A minibinder against a VapC family toxin from Amnibacterium

Target sequence: MTRYGIDALVAVRLAEAGRGAPDGDQLVAPAAMRSDALRILYDEVRTGRREERDALELLRTIAGTPMRVLGDKVSLRTAWRIAADLGLDDPVPATYLAVTRLQADALVALEPGLLRLAEGVVPLAPASALLPQS

Starting binder sequence: MVEFYKELNGKRYEVEVNYQVDEDVREALKADDREAALSAISYTIIDDEDELVAVALWDSDTGEWELRFPKLSEEDILEVTEPAYQAFRAAVLA

The two are predicted to dock like this:
């Protein structure tokens, strides 16, 4: 069993593929992942890169993807400490690192900024762990 | 999320049960299949000063608990979490 923290881009890619975690593995995400996925898909529609009906269907699929979503006081306090230690202006990326540290084995992320922040903070796994032939 | 409180050695602990909801979890709870249900939850344990005591994660491949950041012995952590399973089951099945 492997538990994967995921970012919003990975959640979108899993929804596009009609997939969840591999059998016997689990997904973990902060509450902010759903808001971040909304922003990604909204921007794609607004800039003409995606049809609106498709974006709304993907949001529904993400909401139905089995995962443990964390927004409890421990995860928020852990994110605060990580953000402060890294000197971040925006603490929200630290919520992904916090839930990974607390309840996952590795982070799978596609957002380059988050990948840079994760170095030395949490273990990383490649996108192929969740998205083979991506 | 379900919260449960337990006293151990004169100190009170809060056990938060985090879980994903799906039909497989409900079926496992109805059947009292603990291993299947435990794989779908985690425990976050907090002391009466609001400090993290442990996170407990069930590994269904090994049949063992993974304990993170423990501030108590494994035995004490499991004693604090043992009643949380029945409270969680009752809350979900209600």

The target is a VapC family toxin of a type II toxin-antitoxin system. Its site includes strand residues Arg3, Gln26 and Arg68 to Leu70, helical residues Lys73, Val74, Arg77 and Thr100 to Gln103, and loop residues Met1, Pro66, Met67, Asp72, Ala104 and Asp105. The 94-residue binder meets it mainly with strands and loops. Every structure and outcome described here is computed, and none is measured.

Mutations are always in the binder, and each step is compared with the parent, the best design up to that point. Both chains have an arginine at position 68.

1. Tyr19Ile in strand 2 and Asp61Pro in a loop leave predicted binding essentially unchanged. Tyr19 has no persistent partner, and isoleucine only grazes target Arg68. Proline keeps Asp61's contact with target Met1 but loses the hydrogen bond to its backbone. Binder Val21 gains a main-chain hydrogen bond with target Met67, which may compensate. The parent stays.

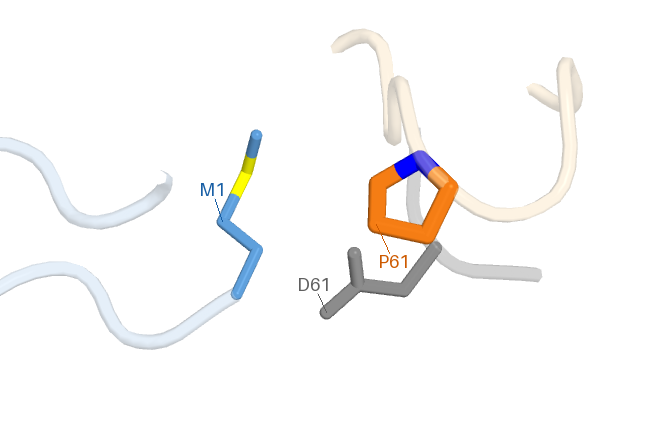
Asp61Pro beside target Met1, with the old side chain gray, the new one orange and target residues blue, as in all close-ups. These views use one predicted model apiece and draw its polar contacts as dashes; the text counts only contacts that most of the models share.

2. Ser39Ile in helix 2 and Arg68Thr in strand 5 are predicted to diminish binding sharply. The variant has no reliable placement and is dropped. In the parent, Ser39 forms a backbone hydrogen bond with target Gln26, while binder Arg68 forms a salt bridge with target Asp105 and hydrogen-bonds to the backbone of Arg101 and Ala104. Threonine lacks the reach and charge for that role, a plausible cause.

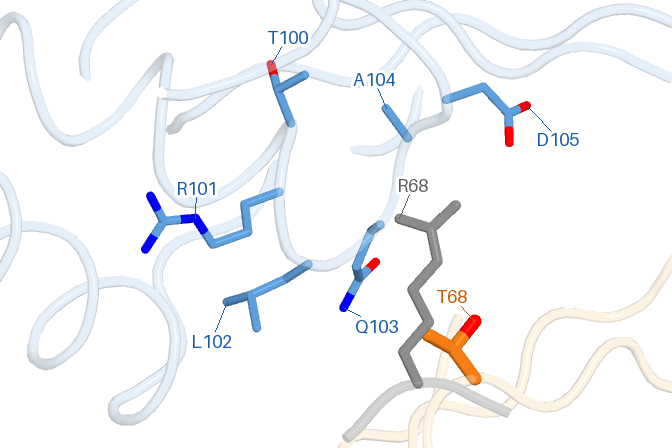
Arg68Thr with target residues Thr100 to Asp105.

3. With Leu52Arg, Asp59Met and Arg68Trp, the modelled interface deteriorates severely. No trustworthy complex emerges, and the parent stands. Loop residue Leu52 normally rests on target Val74, a poor partner for a charge, and Asp59 in strand 4 skims target Met1 and Arg3. Tryptophan cannot replace the salt bridge to target Asp105, but the blame cannot be apportioned.

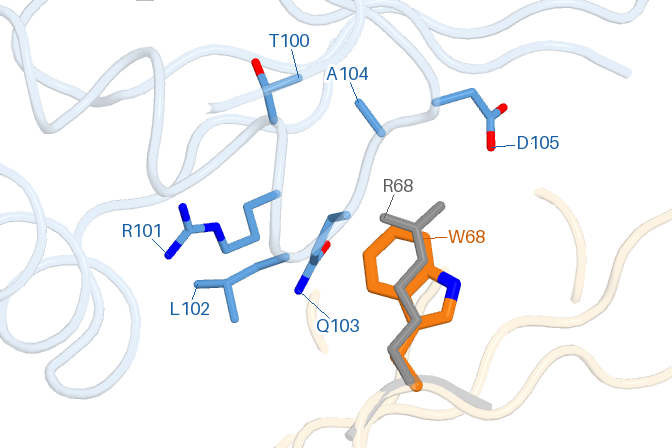
Arg68Trp, laid onto the parent's pose, with target Thr100 to Asp105.

4. Asp59Ile and Glu66Leu are predicted to diminish binding greatly. The pose becomes uncertain, and neither is kept. Glu66 in strand 5 pairs with target Arg3, although it also lies near the acidic Asp105. Removing two carboxylates beside that arginine may cost more than relieving the repulsion gains.

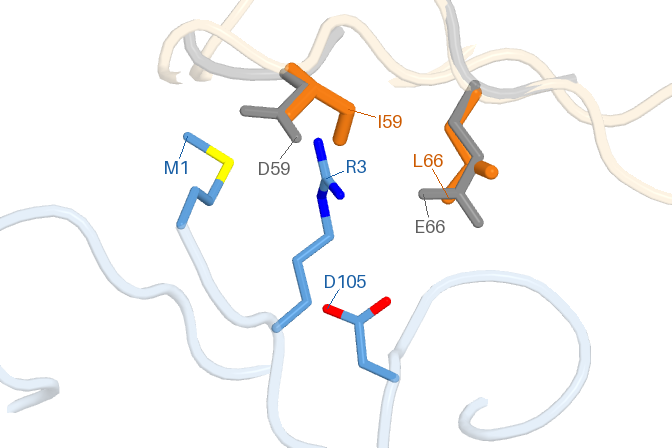
Glu66Leu and Asp59Ile, laid onto the parent's pose, with target Met1, Arg3 and Asp105.

5. Under Glu14Leu, Leu57Phe and Phe69Leu, the modelled interface deteriorates drastically. The binder finds no dependable position, so the parent remains. Leucine cannot keep the salt bridge from Glu14, in strand 2, to target Lys73. The other mutations enlarge the strand 4 side chain lying against target Arg3 and Gln103, and shrink the loop side chain covering Arg101 and Leu102. Any of these could contribute.

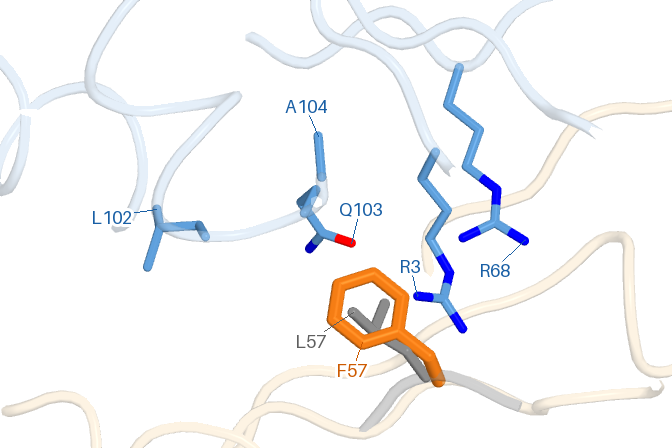
Leu57Phe among target Arg3, Arg68, Leu102, Gln103 and Ala104.

6. Ile46Leu and Asp59Ala are predicted to boost binding. In strand 3, leucine lies against target Lys73 and Val74 just as isoleucine does, and Ala59, like the aspartate, only brushes Met1 and Arg3. The contacts do not explain the gain, though leucine's different branching might fit more comfortably. This variant becomes the parent.

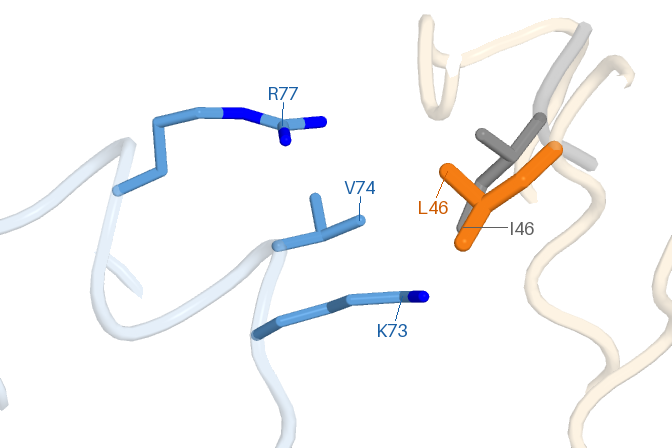
Ile46Leu with target Lys73, Val74 and Arg77.

7. With Gln20Tyr, Ser39Pro and Ile41Ala, the modelled interface improves greatly. Loop residue Gln20 meets only target Met67, whereas tyrosine spreads across Pro66, Met67 and Arg68. Pro39 preserves the backbone hydrogen bond to target Gln26. Ala41 in strand 3 loses its backbone bond to target Arg68, but binder Ser42 gains a hydrogen bond to that residue. The broad aromatic contact is an attractive explanation, although it is not isolated. All three mutations are carried forward.

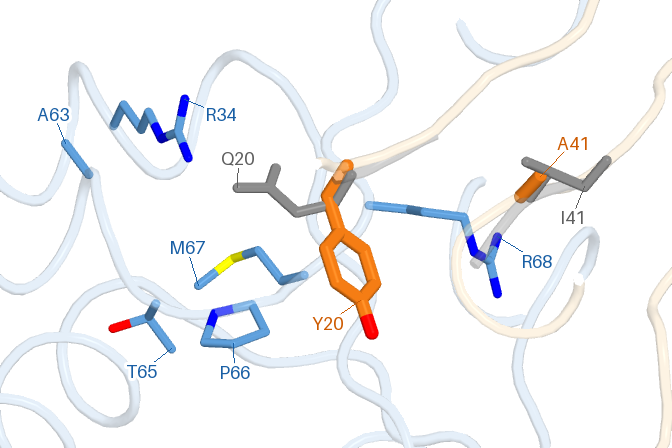
Gln20Tyr and Ile41Ala with target residues including Pro66, Met67 and Arg68.

8. Glu51Asp and Leu57Ala are predicted to diminish binding markedly. Either acid at loop position 51 makes only glancing contact with target Arg77. Alanine, however, gives up Leu57's contact with target Gln103 and scarcely reaches Arg3. Binder Ser42 and Val55 also stop packing against target Arg68 and Gln103, respectively, suggesting that leucine supports the surrounding fit. The parent is retained.

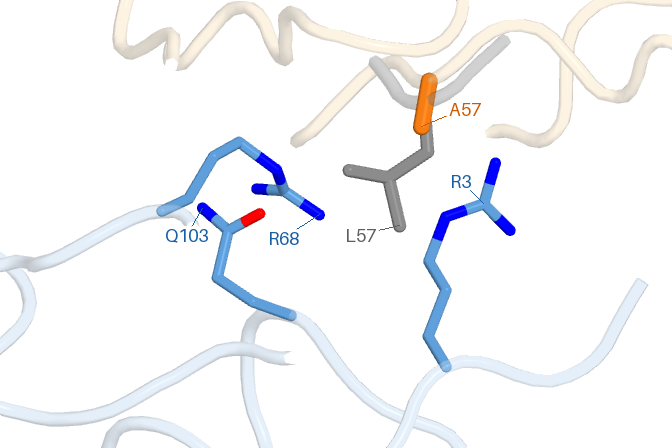
Leu57Ala with target Arg3, Arg68 and Gln103.

9. After Ala59Met and Arg68Val, the modelled interface deteriorates profoundly. No credible pose is found, and the pair is discarded. Methionine adds bulk at the margin near target Met1 and Arg3. In this parent, binder Arg68 lies along target Gln103 and Ala104, bonds to the Ala104 backbone and pairs with Asp105. Valine would remove its repulsion with target Arg3, but can make neither polar link.

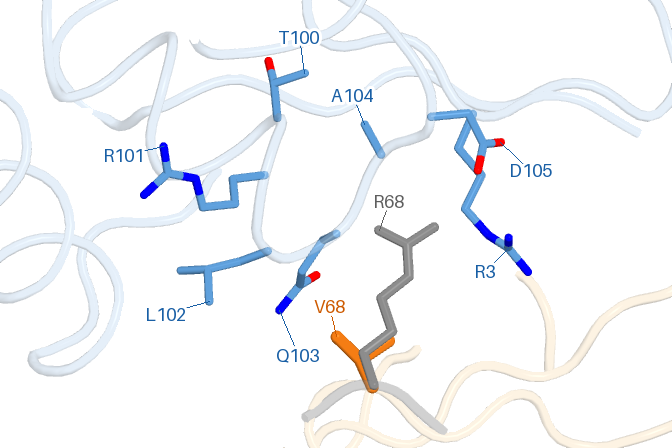
Arg68Val, laid onto the parent's pose, with target Arg3 and Thr100 to Asp105.

10. Glu14Asp and Trp58Gln are predicted to diminish binding. Aspartate, one carbon shorter, loses the salt bridge to target Lys73, so reach appears to matter as well as charge. Gln58 in strand 4 keeps the backbone hydrogen bond to target Arg3, though losing the ring could affect the binder's own packing. New contacts from binder Asn18 to target Val69, and Ser60 to Gly24 and Gln26, do not compensate. The parent stays.

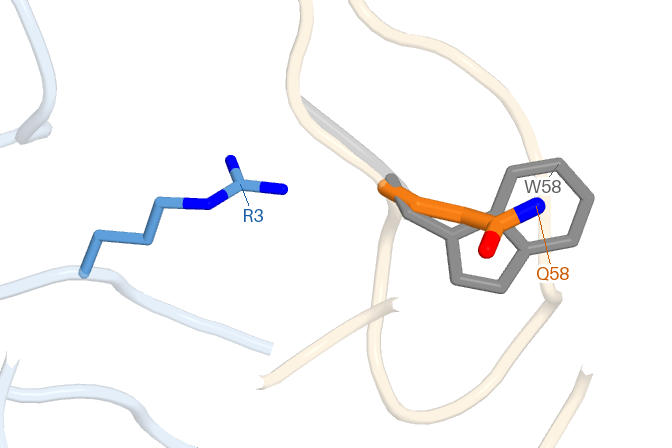
Trp58Gln beside target Arg3.

11. The combination of Asn18Gln, Ser42Glu and Asp61Gln is predicted to diminish binding steeply. The complex cannot be modelled with confidence and is set aside. In the parent, Asn18 in strand 2 touches target Leu70, Ser42 in strand 3 hydrogen-bonds to target Arg68 and Gln103, and Asp61 engages Met1. Each replacement is longer, so crowding is a possible cause.

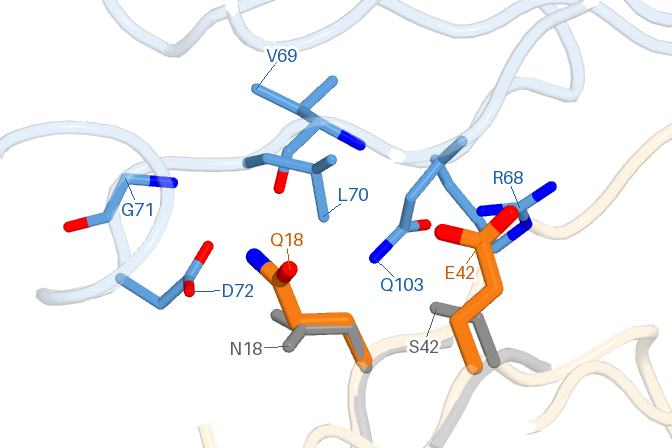
Ser42Glu and Asn18Gln, laid onto the parent's pose, with target Arg68 to Asp72 and Gln103.

12. With Pro39Gly and Leu57Phe, the modelled interface deteriorates. Glycine keeps the backbone bond to target Gln26, and phenylalanine still meets Arg3 and Gln103. Nearby, binder Ser42 and Val55 lose packing and Trp58 loses its backbone bond to target Arg3, despite new hydrogen bonds from Thr44 to target Gln103 and binder Arg68 to target Arg101. The ring may displace its neighbors, or glycine may loosen helix 2. Neither is adopted.

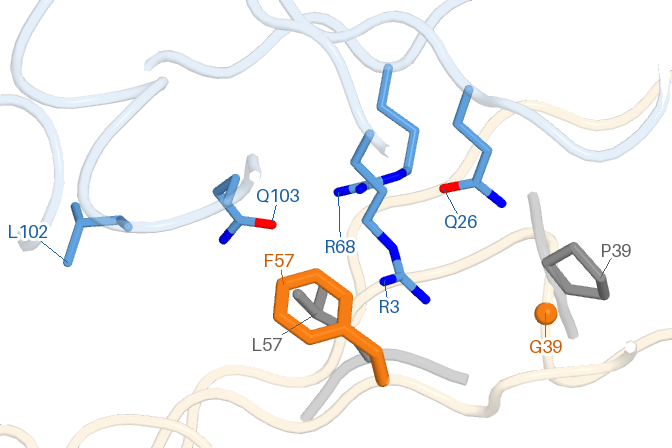
Leu57Phe and Pro39Gly with target Arg3, Gln26, Arg68, Leu102 and Gln103.

13. Ser42Ala and Phe69Trp make little difference to predicted binding. Alanine gives up serine's hydrogen bonds yet stays against target Arg68 and Gln103, suggesting that small size matters more here than the hydroxyl. Tryptophan covers target Arg101 and Leu102 as phenylalanine does. Binder Val55 loses contact with target Gln103, while Asp22 reaches target Pro66 and binder Arg68 bonds to the Arg101 backbone. The parent is unchanged.

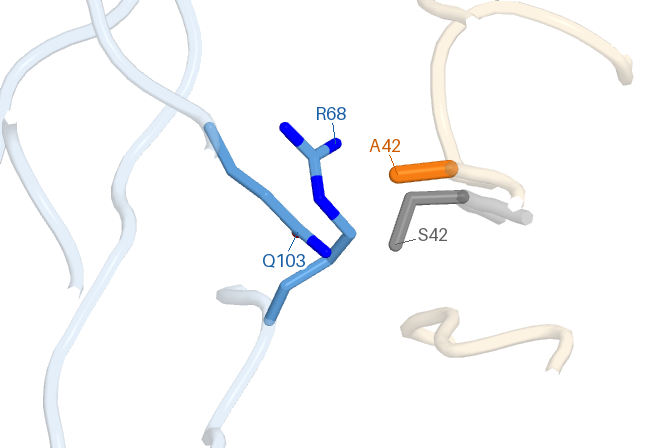
Ser42Ala with target Arg68 and Gln103.

14. Glu16Asp, Ala40Phe and Phe69Trp together are predicted to diminish binding substantially. Asp16 in strand 2 remains an acid beside target Asp72, Phe40 in helix 2 merely grazes target Arg68, and Trp69 retains its partners. Binder Asn18 even gains a bond to the target Val69 backbone, so the contacts leave the loss unexplained. Since Trp69 is tolerated in step 13, suspicion falls on the other mutations. The parent stands.

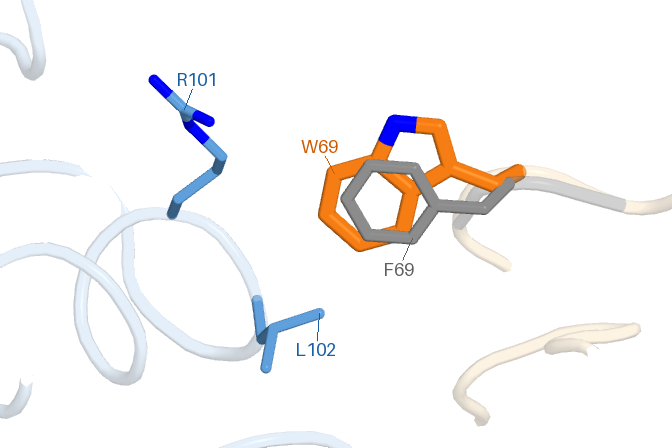
Phe69Trp with target Arg101 and Leu102.

15. The pair Asp50Ser and Ala59Gly makes the modelled interface deteriorate. Loop residue Asp50 lies against target Lys73 and forms salt bridges with both Lys73 and Arg77, whereas serine retains only the backbone bond to Arg77. Gly59 loses a faint contact with target Met1. Lost charge pairing is the likelier cause, and an added bond from binder Arg68 to target Arg101 does not offset it. Both mutations are dropped.

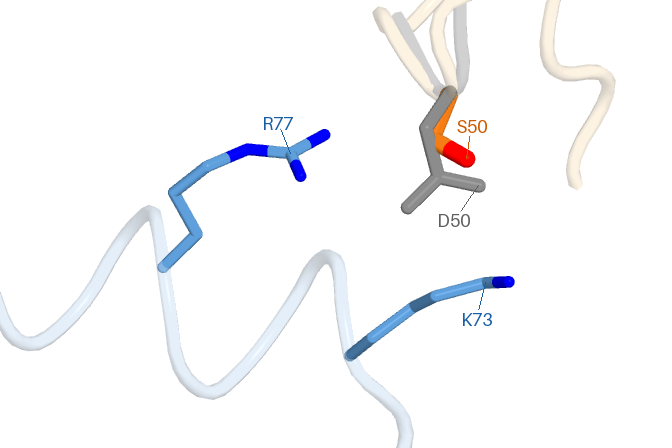
Asp50Ser with target Lys73 and Arg77.

16. Tyr19Glu and Leu52Ala are predicted to diminish binding strongly. Glutamate loses tyrosine's light contact with target Arg68, alanine still touches target Val74, and binder Glu16 gains contact with Lys73. These shifts hardly explain so large a loss; thinner cover over Val74 or a destabilized strand 2 might. The parent is kept.

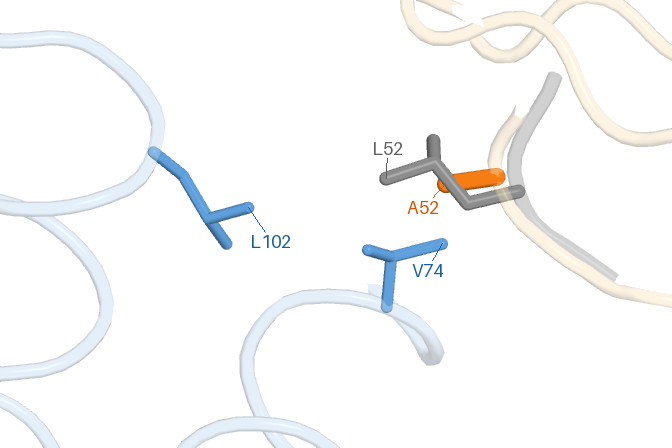
Leu52Ala with target Val74 and Leu102.

17. With Tyr20Ala and Leu57Phe, the modelled interface deteriorates heavily. Alanine touches target Met67 and Arg68 but no longer Pro66. Phe57 keeps its partners, yet binder Ser42 and Val55 lose packing, as in step 12, and Thr44 leaves target Val74. New contacts from binder Asn18, Asp22 and Thr44 do not make up for this. The larger loss than in step 12 is consistent with a valuable Tyr20 ring. The parent remains.

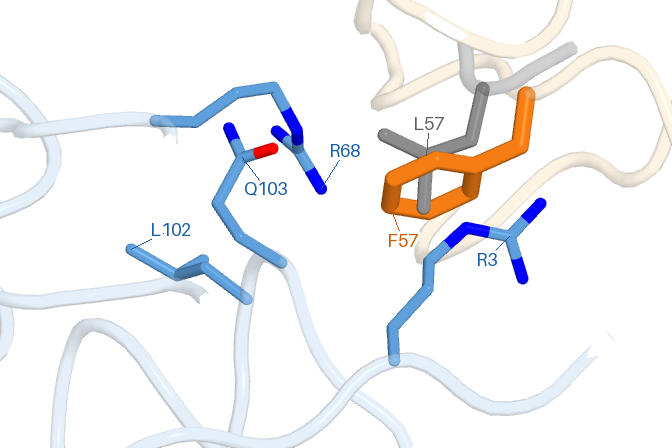
Leu57Phe with target Arg3, Arg68, Leu102 and Gln103.

18. Glu16Asp, Asp61Asn and Arg68Leu are predicted to diminish binding severely. Asp16 still faces target Asp72, and Asn61 touches target Met1 without the hydrogen bond. Leu68 only brushes target Leu102, abandoning Gln103, Ala104 and Asp105, while binder Phe69 loses contact with target Arg101. Losing the arginine probably loosens this whole end of the interface. The variant is discarded.

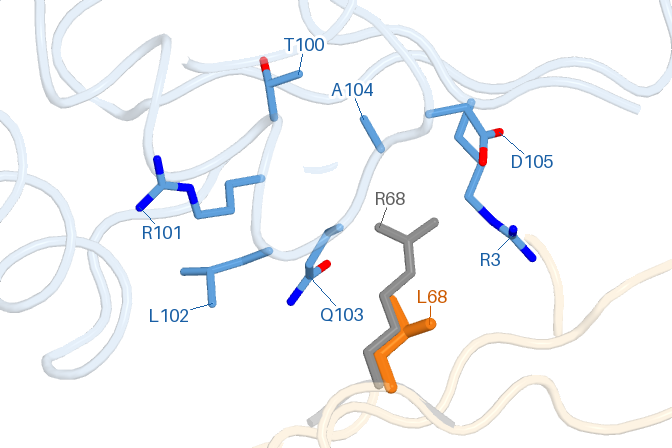
Arg68Leu with target Arg3 and Thr100 to Asp105.

19. With Glu16Leu and Trp65Phe, the modelled interface improves. Leucine rests against target Asp72 where glutamate brings a repelling charge, and binder Asn18 now hydrogen-bonds to that aspartate. Position 65 in strand 5 has no lasting target contact before or after. Binder Trp58 gains a backbone bond to target Gln26, while Ser42 loses its bond to target Arg68, and Asp50 and Leu52 lose packing against Lys73 and Val74, respectively. Relief of repulsion is the likeliest reason for the gain. Both mutations are kept.

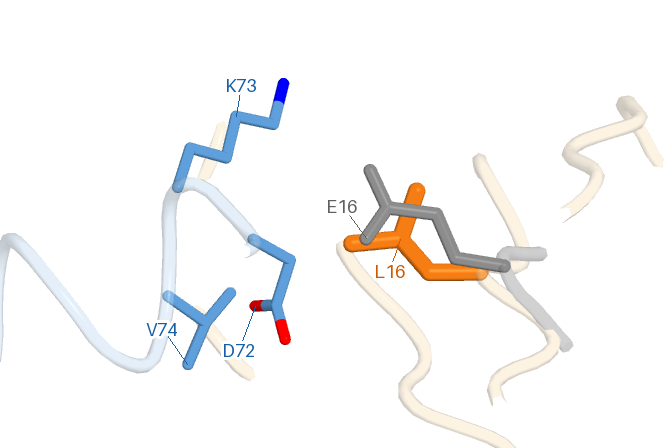
Glu16Leu with target Asp72, Lys73 and Val74.

The design from step 19 is the best overall, carrying Glu16Leu, Gln20Tyr, Ser39Pro, Ile41Ala, Ile46Leu, Asp59Ala and Trp65Phe. Its interface is modelled with confidence, and it is predicted to bind far better than the starting design.

Final binder sequence: MVEFYKELNGKRYEVLVNYYVDEDVREALKADDREAALPAASYTILDDEDELVAVALWASDTGEFELRFPKLSEEDILEVTEPAYQAFRAAVLA

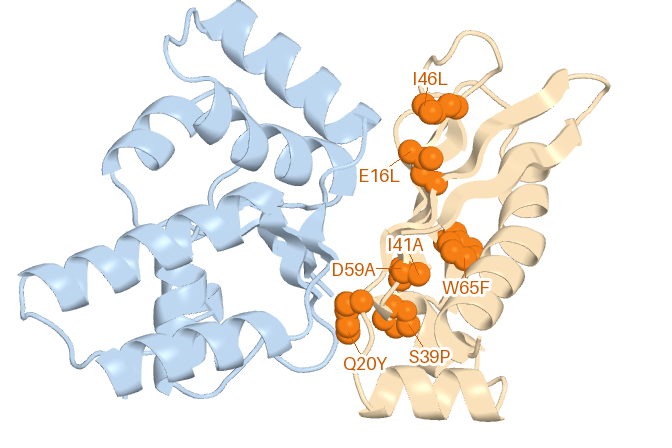
The whole final complex, with the target pale blue, the binder pale orange and side chains that differ from the start as orange spheres.

Because every step combines mutations, preferences at single positions remain inferences. The predictions favor a binder that complements the target's charges: Arg68 reaching target Asp105 and the Ala104 backbone, Glu14 reaching Lys73, Asp50 pairing with Lys73 and Arg77, and Glu66 facing Arg3. Beside target Asp72, they favor leucine at position 16 over an acid.

For packing, they favor Tyr20 across target Pro66 to Arg68, Leu46 against Lys73 and Val74, Leu57 against Arg3 and Gln103, and an aromatic ring at 69 over Arg101 and Leu102. Positions 42 and 59 appear to suit small residues, with serine or alanine at 42 and alanine at 59. The changes to avoid, on these predictions, are replacing binder Arg68, shortening or neutralizing the salt-bridging acids, trimming Tyr20 or Leu52, and exchanging Leu57 for either a smaller or a bulkier side chain.